# Side-chain substitutions in a minibinder against phosphoribosyl-ATP pyrophosphatase

The target was phosphoribosyl-ATP pyrophosphatase from Alphaproteobacteria.

Target sequence: MTAPEPEALDARVLDHLNRVVESRKGADPDTSYTAKLFAKGPNKIAQKVGEEATEVIIAALAEGPDKVVSESADLLYHLSVLWAQTGVAPEQVWAELARRFGTSGLEEKAGRAPGA

Starting minibinder sequence: SEAAKRKREIDSVLAHAVGGSLAIALVLEIRSAIHNGETFTDEMVHREMDDIVAYVLGLYPDLSEEQVEDFRGFQEKLKQKALAFLAKLKAQQ

A model of the two together, with the target as the first chain:
């Protein structure tokens, strides 16, 4: 068994994935699918993100939870490639989400409370 | 030319987006038809997907042979998902 025991099943899995993806940037395209994607370029990478998003939607509408899981993993993988292609670290995405959920989204709505 | 190559790359992205969106619409059409007690058949799924493919390739006539095959492969995968869904819904009736 080569799969690591995840310490926590959370965003740390995505951090590991992003490090692997980043390590393939500039690598020989014959050595991995990720390296091949980088060699094909940003339009192909964007196309793959769109394709996986479509498959997640169909999984939700037509297939079931197991397919939602597998297609979500495929989407997240291709998003990680897109982030590396555009110079975005996954930590930047998490920080933006934390900003929205911890402070800005709920506080902004509460700050516009009607009548008070 | 380099401009033509770049246009074909953009067109390929657009073809996959349009074809994917129309495939989602087909899945919703299947669900709606079965929910309403209407007939939907495998032949109708094949025909609707063929129509989607023809429509999209008509929008982007300059795609390369490789890009056309890539698009057809993607749409074929989506067709198989639609057929499986139809079969699942019929088994629930």
């Amino acid at each position: 068994m080569t799969a690591p025991e995840p310490e926590a099943l959370d965003a740390r899995v995505l951090d590991h994935l992003n490090r692997v993806v980043e390590s393939r940037k500039g690598a020989d395209p014959d050595t991995s699918y990720t390296a091949k994607l980088f060699a094909k370029g940003p339009n192909k990478i964007a196309q793959k993100v769109g394709e996986e998003a479509t498959e997640v939607i169909i999984a939700a509408l037509a297939e079931g939870p197991d397919k939602v899981v597998s297609e979500s993993a495929d989407l997240l993988y291709h998003l990680s490639v897109l982030w590396a292609q555009t110079g975005v670290a996954p930590e930047q995405v998490w920080a933006e989400l934390a900003r929205r959920f911890g402070t800005s989204g709920l506080e902004e709505k509460a700050g516009r409370a009607p009548g008070a | 030319s380099e401009a033509a190559k770049r246009k074909r790359e953009i067109d390929s992205v657009l073809a996959h987006a349009v074809g994917g969106s129309l495939a989602i619409a087909l899945v919703l059409e299947i669900r709606s038809a079965i929910h309403n007690g209407e007939t939907f058949t495998d032949e109708m799924v094949h025909r609707e997907m063929d129509d989607i493919v023809a429509y999209v390739l008509g929008l982007y006539p300059d795609l390369s042979e490789e890009q056309v095959e890539d698009f057809r492969g993607f749409q074929e995968k989506l067709k198989q998902k639609a057929l499986a869904f139809l079969a699942k819904l019929k088994a629930q009736q």

All structures and effects on binding described here were predicted by computation, not measured.

## p.Phe85Val

Computed binding went down when p.Phe85Val was made in helix 3 of the starting binder, the initial reference. Valine still touched target Ala62, as phenylalanine had, but binder Lys88 lost its hydrogen bond to the Ala62 backbone, and binder Lys81 no longer lay against target Glu63. The short side chain may have supported this edge of the interface less well than the ring. Phe85 was kept.

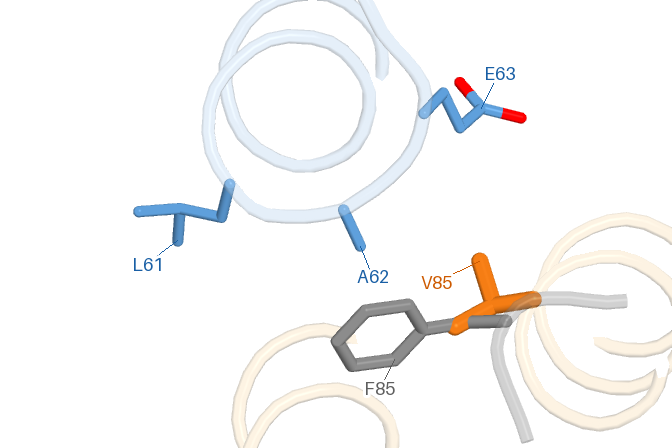
The p.Phe85Val site, with the old side chain in gray, the new one in orange, and target Leu61, Ala62 and Glu63 in blue. Each close-up shows one of several predicted models, with close polar atoms joined by dashes; the description keeps to bonds found in a majority of the models.

## p.Val13Ala

In helix 1, p.Val13Ala left predicted affinity about the same. Valine had rested against target Asn43, whereas alanine touched target Gln47. Binder His16 also settled against target Glu51, and binder Arg31 gained a hydrogen bond to the backbone of target Leu61. These gains may have offset the lost contact. The reference was unchanged.

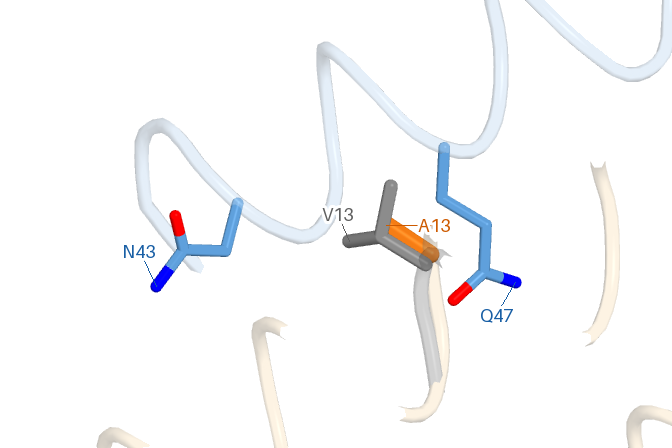
Binder substitution p.Val13Ala beside target Asn43 and Gln47.

## p.Phe74Leu

The helix 3 substitution p.Phe74Leu was predicted to impair binding. The phenyl ring had spanned target Glu51 and Thr54, but leucine reached only Glu51. Farther away, binder Glu9 lost its hydrogen bond to target Asn43. Hydrophobic character alone was apparently insufficient at position 74, and the design was set aside.

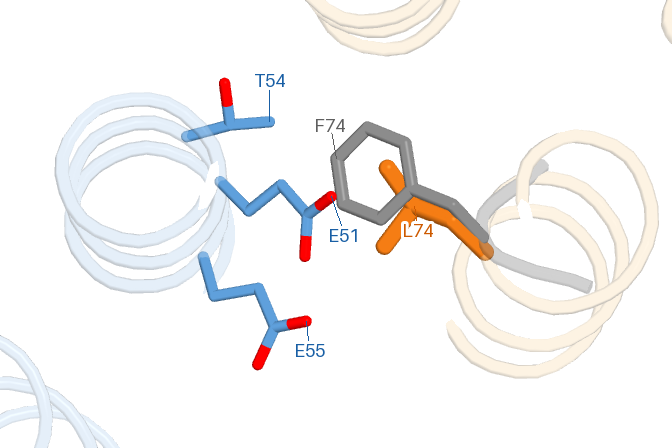
The p.Phe74Leu site with target Glu51, Thr54 and Glu55.

## p.Phe74Ile

With p.Phe74Ile, predicted affinity was again lower than that of the reference. Isoleucine likewise kept the contact with target Glu51 and gave up target Thr54, this time with no changes elsewhere. That shared loss suggested that the site favored the reach and broad face of an aromatic ring. Phe74 stayed in place.

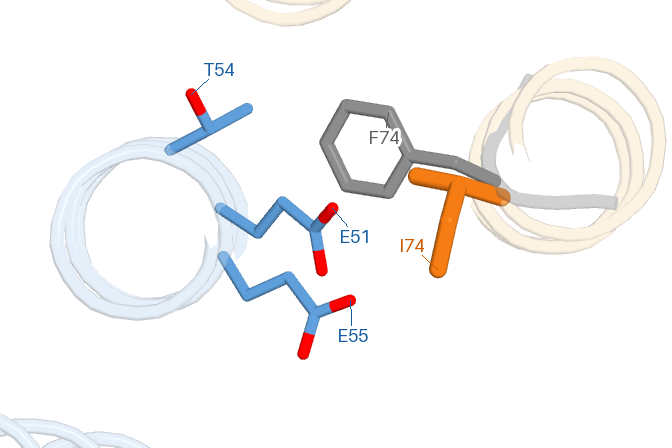
Target Glu51, Thr54 and Glu55 around binder substitution p.Phe74Ile.

## p.Val27Ile

Computed binding was essentially unchanged by p.Val27Ile in helix 1. Isoleucine, larger by one carbon, preserved valine's contact with target Ile58 and extended to target Ala62. The added contact brought no evident benefit, so the reference retained valine.

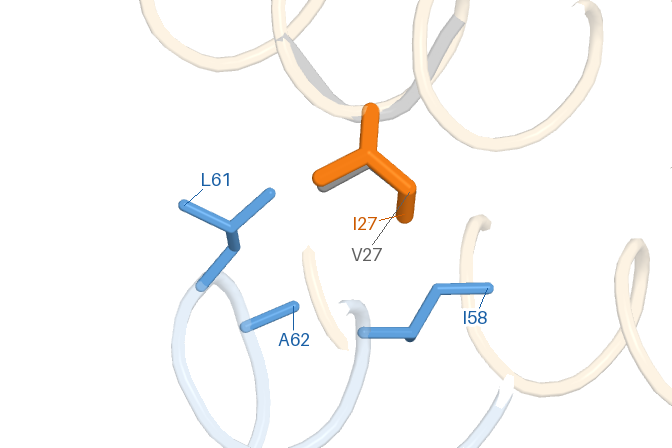
Binder substitution p.Val27Ile near target Ile58, Leu61 and Ala62.

## p.Ile24Leu

The substitution p.Ile24Leu, also in helix 1, was predicted to destabilize the complex. Isoleucine had fitted against target Thr54, Ile57 and Ile58, of which leucine retained only Ile57. Binder Leu28 also parted from target Leu61, and binder Lys88 lost its hydrogen bond to the backbone of target Ala62. Since the two side chains are isomers, the position of the branch probably determined the fit to this largely nonpolar patch. Ile24 was retained.

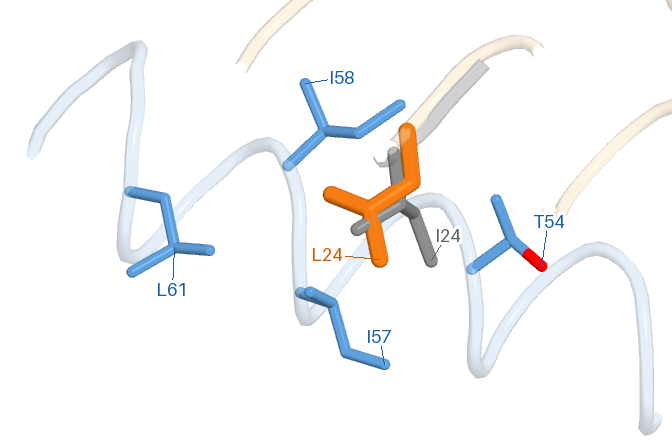
The p.Ile24Leu site with target Thr54, Ile57, Ile58 and Leu61.

## p.Phe85Arg

The design carrying p.Phe85Arg was far less likely to bind, by the model. Arginine maintained the contact with target Ala62 and added a hydrogen bond to the backbone of target Leu61, while binder Lys88 lost its bond to the Ala62 backbone. The cost of partly removing a charged group from water may have outweighed the new interaction. The substitution was dropped.

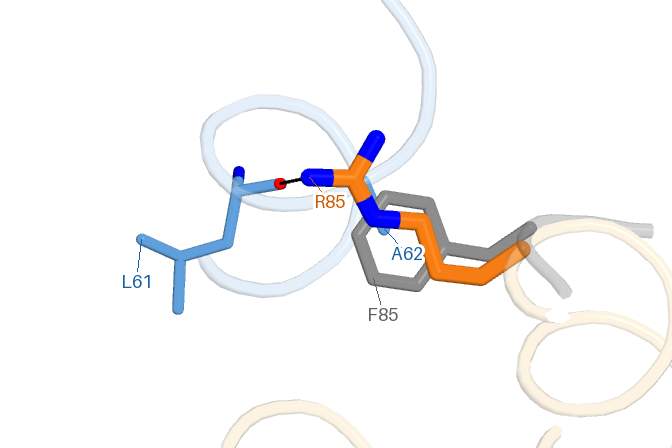
Binder substitution p.Phe85Arg beside target Leu61 and Ala62.

## p.Phe85Thr

Predicted affinity was lower with p.Phe85Thr. Threonine touched target Ala62 just as phenylalanine had, and nothing changed elsewhere, so the contacts did not explain the result. Like valine, threonine is short and branched, and it may have offered too little nonpolar surface. The starting design remained the reference.

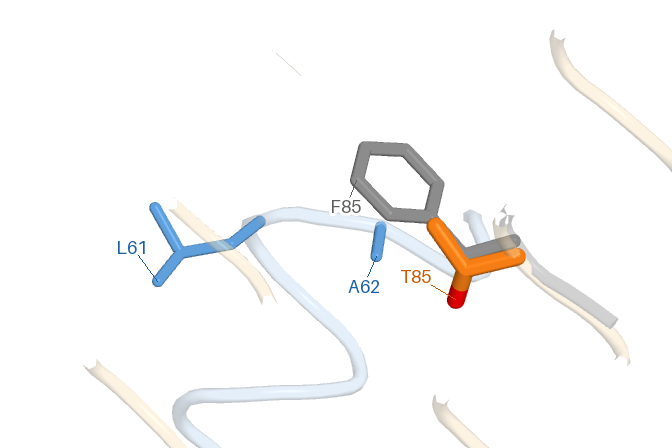
Target Leu61 and Ala62 next to binder substitution p.Phe85Thr.

## p.Arg6Glu

Near the start of helix 1, p.Arg6Glu was predicted to improve binding. Arginine had made no lasting contact with the target, whereas glutamate formed a hydrogen bond to target Asn43, already a partner of binder Glu9. A carboxylate is a good acceptor for an asparagine amide, and the charge reversal may also have suited a stretch of the target bearing Lys40 and Lys44. This design became the reference.

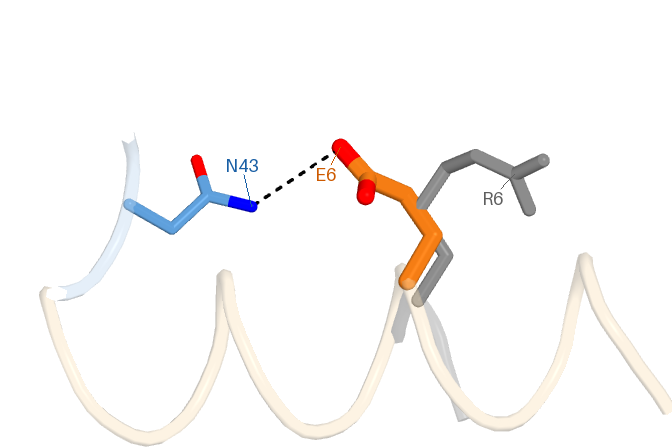
The p.Arg6Glu site with target Asn43.

## p.Leu28Gln

Introducing p.Leu28Gln into helix 1 of the new reference made computed binding go down. Glutamine still lay against target Leu61, and binder Arg31 gained a hydrogen bond to that residue's backbone. A polar amide was probably a poorer partner for the target's hydrocarbon side chain than leucine had been. Leu28 was kept.

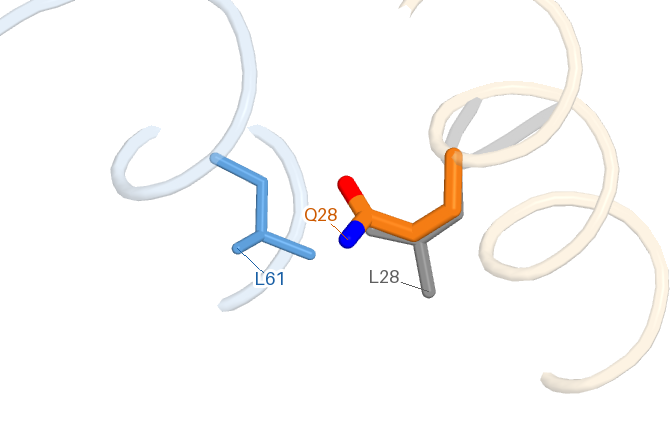
Binder substitution p.Leu28Gln beside target Leu61.

## p.Phe74Trp

The substitution p.Phe74Trp was predicted to stabilize the complex. Tryptophan preserved the contacts with target Glu51 and Thr54 and added a hydrogen bond to target Glu55. Binder Lys77 also came to rest against Glu55, although binder Leu78 lost touch with Thr54. The indole appeared to suit this acidic surface by combining a broad ring, which leucine and isoleucine lacked, with an NH donor. It was carried forward alongside p.Arg6Glu as the new reference.

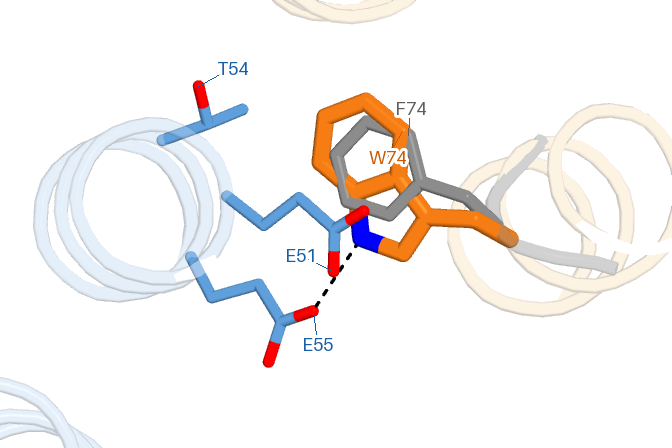
The p.Phe74Trp site with target Glu51, Thr54 and Glu55.

## p.Glu65Asp

Predicted affinity held about level with p.Glu65Asp in helix 3. Neither acidic side chain engaged the target consistently. The neighboring binder residue, Glu66, lost a salt bridge to target Lys40, which suggested that this ion pair contributed little. The reference stayed as it was.

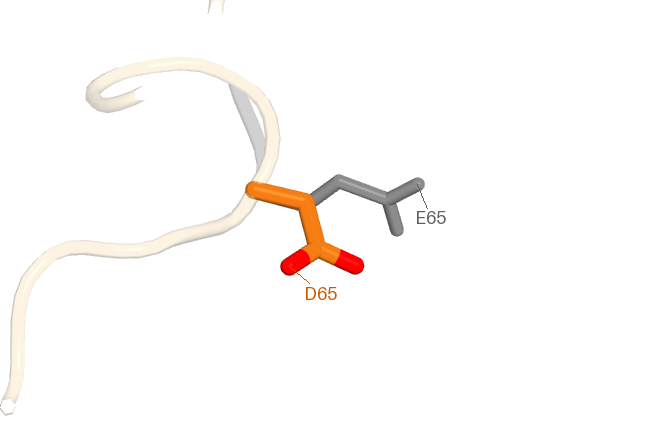
Binder substitution p.Glu65Asp, with no target residue close enough to be drawn.

## p.Ala54Ser

In the binder's helix 2, p.Ala54Ser made no appreciable difference to computed binding. Alanine had no persistent contact with the target, and the hydroxyl of serine found no steady partner there either. The substitution was not carried forward.

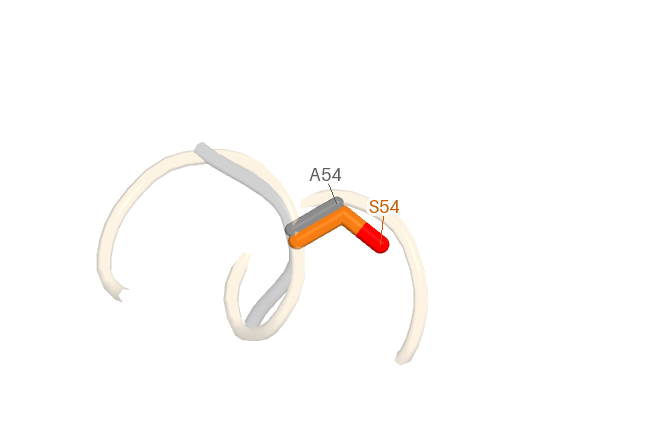
The p.Ala54Ser site, too far from the target for any of its residues to appear.

## p.Gly73Ala

By the model, the p.Gly73Ala design was about as likely to bind as the reference. Although next to binder Trp74 in helix 3, the position made no stable target contact with either residue. Alanine generally favors a helix more than glycine does, but no such advantage showed in the outcome, and Gly73 remained.

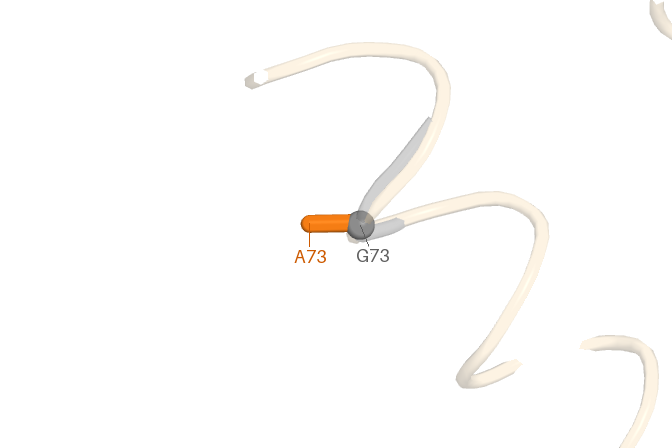
Binder substitution p.Gly73Ala, without any target residue near enough to show.

## p.Glu9Ile

Computed binding went down sharply with p.Glu9Ile in helix 1. Glutamate had both leaned against target Asn43 and formed a hydrogen bond to it. Isoleucine kept the contact but could not make the bond, and binder Glu6 lost its own bond to Asn43 as well. Glu9 therefore seemed to anchor a small polar network that a hydrocarbon side chain could not sustain. It was retained.

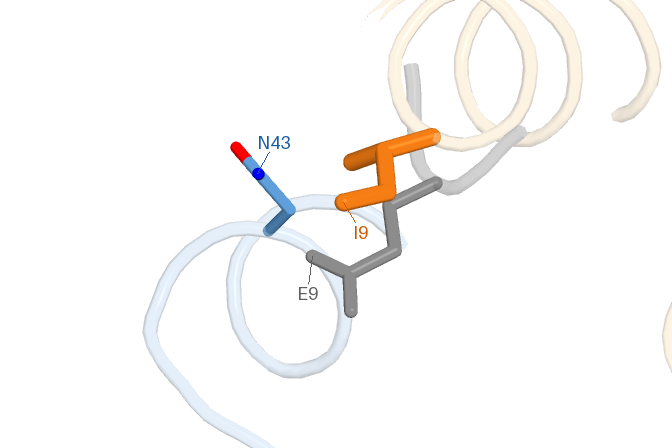
Target Asn43 next to binder substitution p.Glu9Ile.

## p.Phe85Trp

Enlarging the ring through p.Phe85Trp was predicted to impair binding. Tryptophan still met target Ala62, binder Val27 gained contacts with target Ile58 and Leu61, and binder Arg31 bonded to the Leu61 backbone. However, hydrogen bonds were lost between binder Glu6 and target Asn43, and between binder Lys88 and the Ala62 backbone. The bulkier ring may have shifted the seating of the binder. Phenylalanine, which had fared better than smaller, larger and charged replacements, stayed.

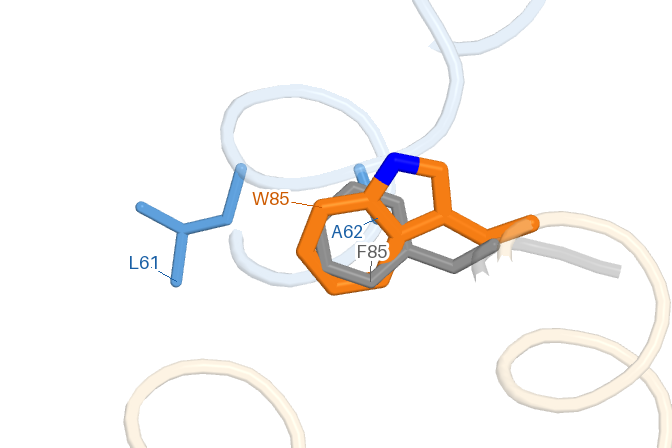
The p.Phe85Trp site with target Leu61 and Ala62.

## p.Trp74Arg

Predicted affinity was much lower after p.Trp74Arg. Arginine lay along target Glu51 and Glu55, forming a hydrogen bond to the Glu51 backbone and a salt bridge with Glu55, and binder Arg31 gained a bond to the backbone of target Leu61. Yet the contact with target Thr54 disappeared, as it had with leucine and isoleucine. Complementary charge apparently could not replace an aromatic ring covering that residue, and the reference kept Trp74.

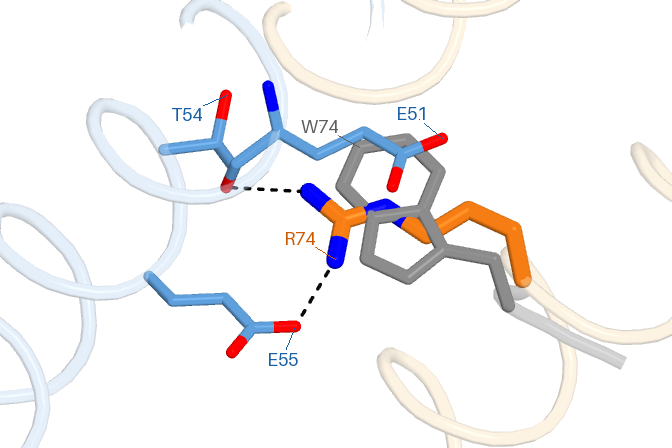
Binder substitution p.Trp74Arg among target Glu51, Thr54 and Glu55.

## p.Lys81Asn

The helix 3 substitution p.Lys81Asn was predicted to destabilize the complex severely. Lysine had stretched along target Ile58 and Glu63 and formed salt bridges with target Glu63 and Glu71. Asparagine kept only Ile58 and took up a hydrogen bond to target Glu55, while binder Trp74 exchanged its own bond to Glu55 for a simple contact. The salt bridge between binder Glu66 and target Lys40 was also lost. A short, neutral amide probably lacked both the reach and the charge for this acidic patch, and the design was set aside.

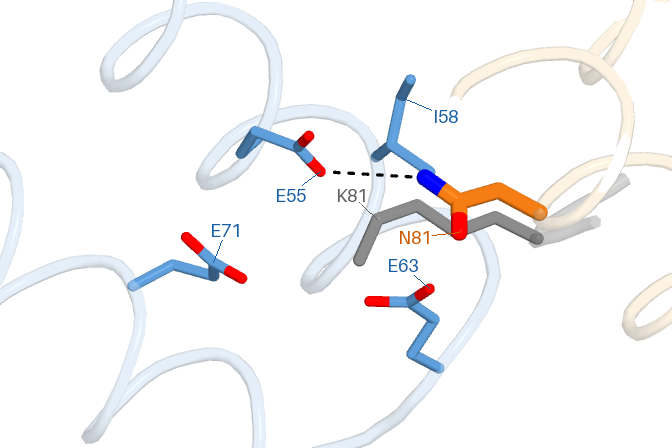
The p.Lys81Asn site with target Glu55, Ile58, Glu63 and Glu71.

## p.Val13Tyr

With p.Val13Tyr, the design was much less likely to bind, by the model. Tyrosine left valine's partner, target Asn43, and lay against target Ala46 and Gln47. Alanine had also given up Asn43 without a penalty, so the likelier cause was a ring too bulky for the available space. Val13 was kept.

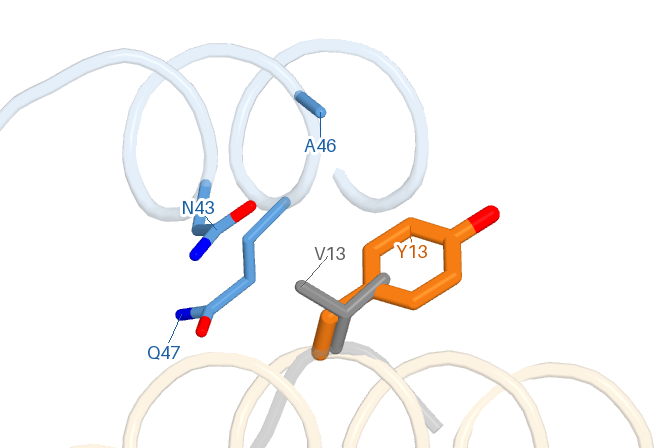
Binder substitution p.Val13Tyr near target Asn43, Ala46 and Gln47.

## The final design: p.Arg6Glu with p.Phe74Trp

The best design overall combined p.Arg6Glu and p.Phe74Trp. Its predicted affinity was far higher than that of the starting binder, and its interface was modelled with confidence.

Final sequence: SEAAKEKREIDSVLAHAVGGSLAIALVLEIRSAIHNGETFTDEMVHREMDDIVAYVLGLYPDLSEEQVEDFRGWQEKLKQKALAFLAKLKAQQ

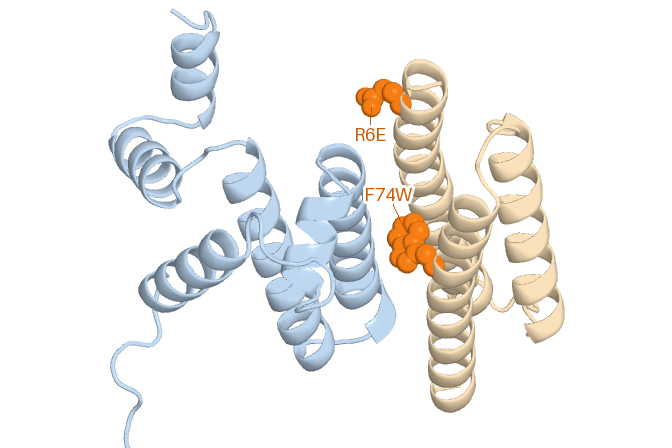
The whole final complex, with the target in pale blue, the binder in pale orange, and the substituted side chains Glu6 and Trp74 as orange spheres.

## What the predictions favored against this target

Binder helices 1 and 3 carried the interface. Around target Asn43, the predictions favored hydrogen-bond acceptors, namely glutamates at binder positions 6 and 9, with a small side chain such as valine or alanine at position 13. Binder Ser12, His16 and Asp70 made polar contacts nearby, although their importance was not tested.

On the nonpolar stretch around target Ile57, Ile58, Leu61 and Ala62, the preferred binder residues were Ile24, Leu28 and Phe85, and shape seemed to matter along with hydrophobicity. Binder position 74 fared best with tryptophan, which covered target Glu51 and Thr54 while donating a hydrogen bond to Glu55. Position 81 favored the long, positively charged lysine that reached target Glu63 and Glu71.

The predictions weighed most heavily against isoleucine at binder position 9, tyrosine at 13, arginine at 74 or 85, and asparagine at 81. They also disfavored leucine at 24, glutamine at 28, aliphatic residues at 74, and smaller or larger side chains at 85. Conservative substitutions away from the interface made little difference, and added contacts alone did not ensure higher predicted affinity. The gains came where a new hydrogen bond was made without giving up the target contacts that the position already had.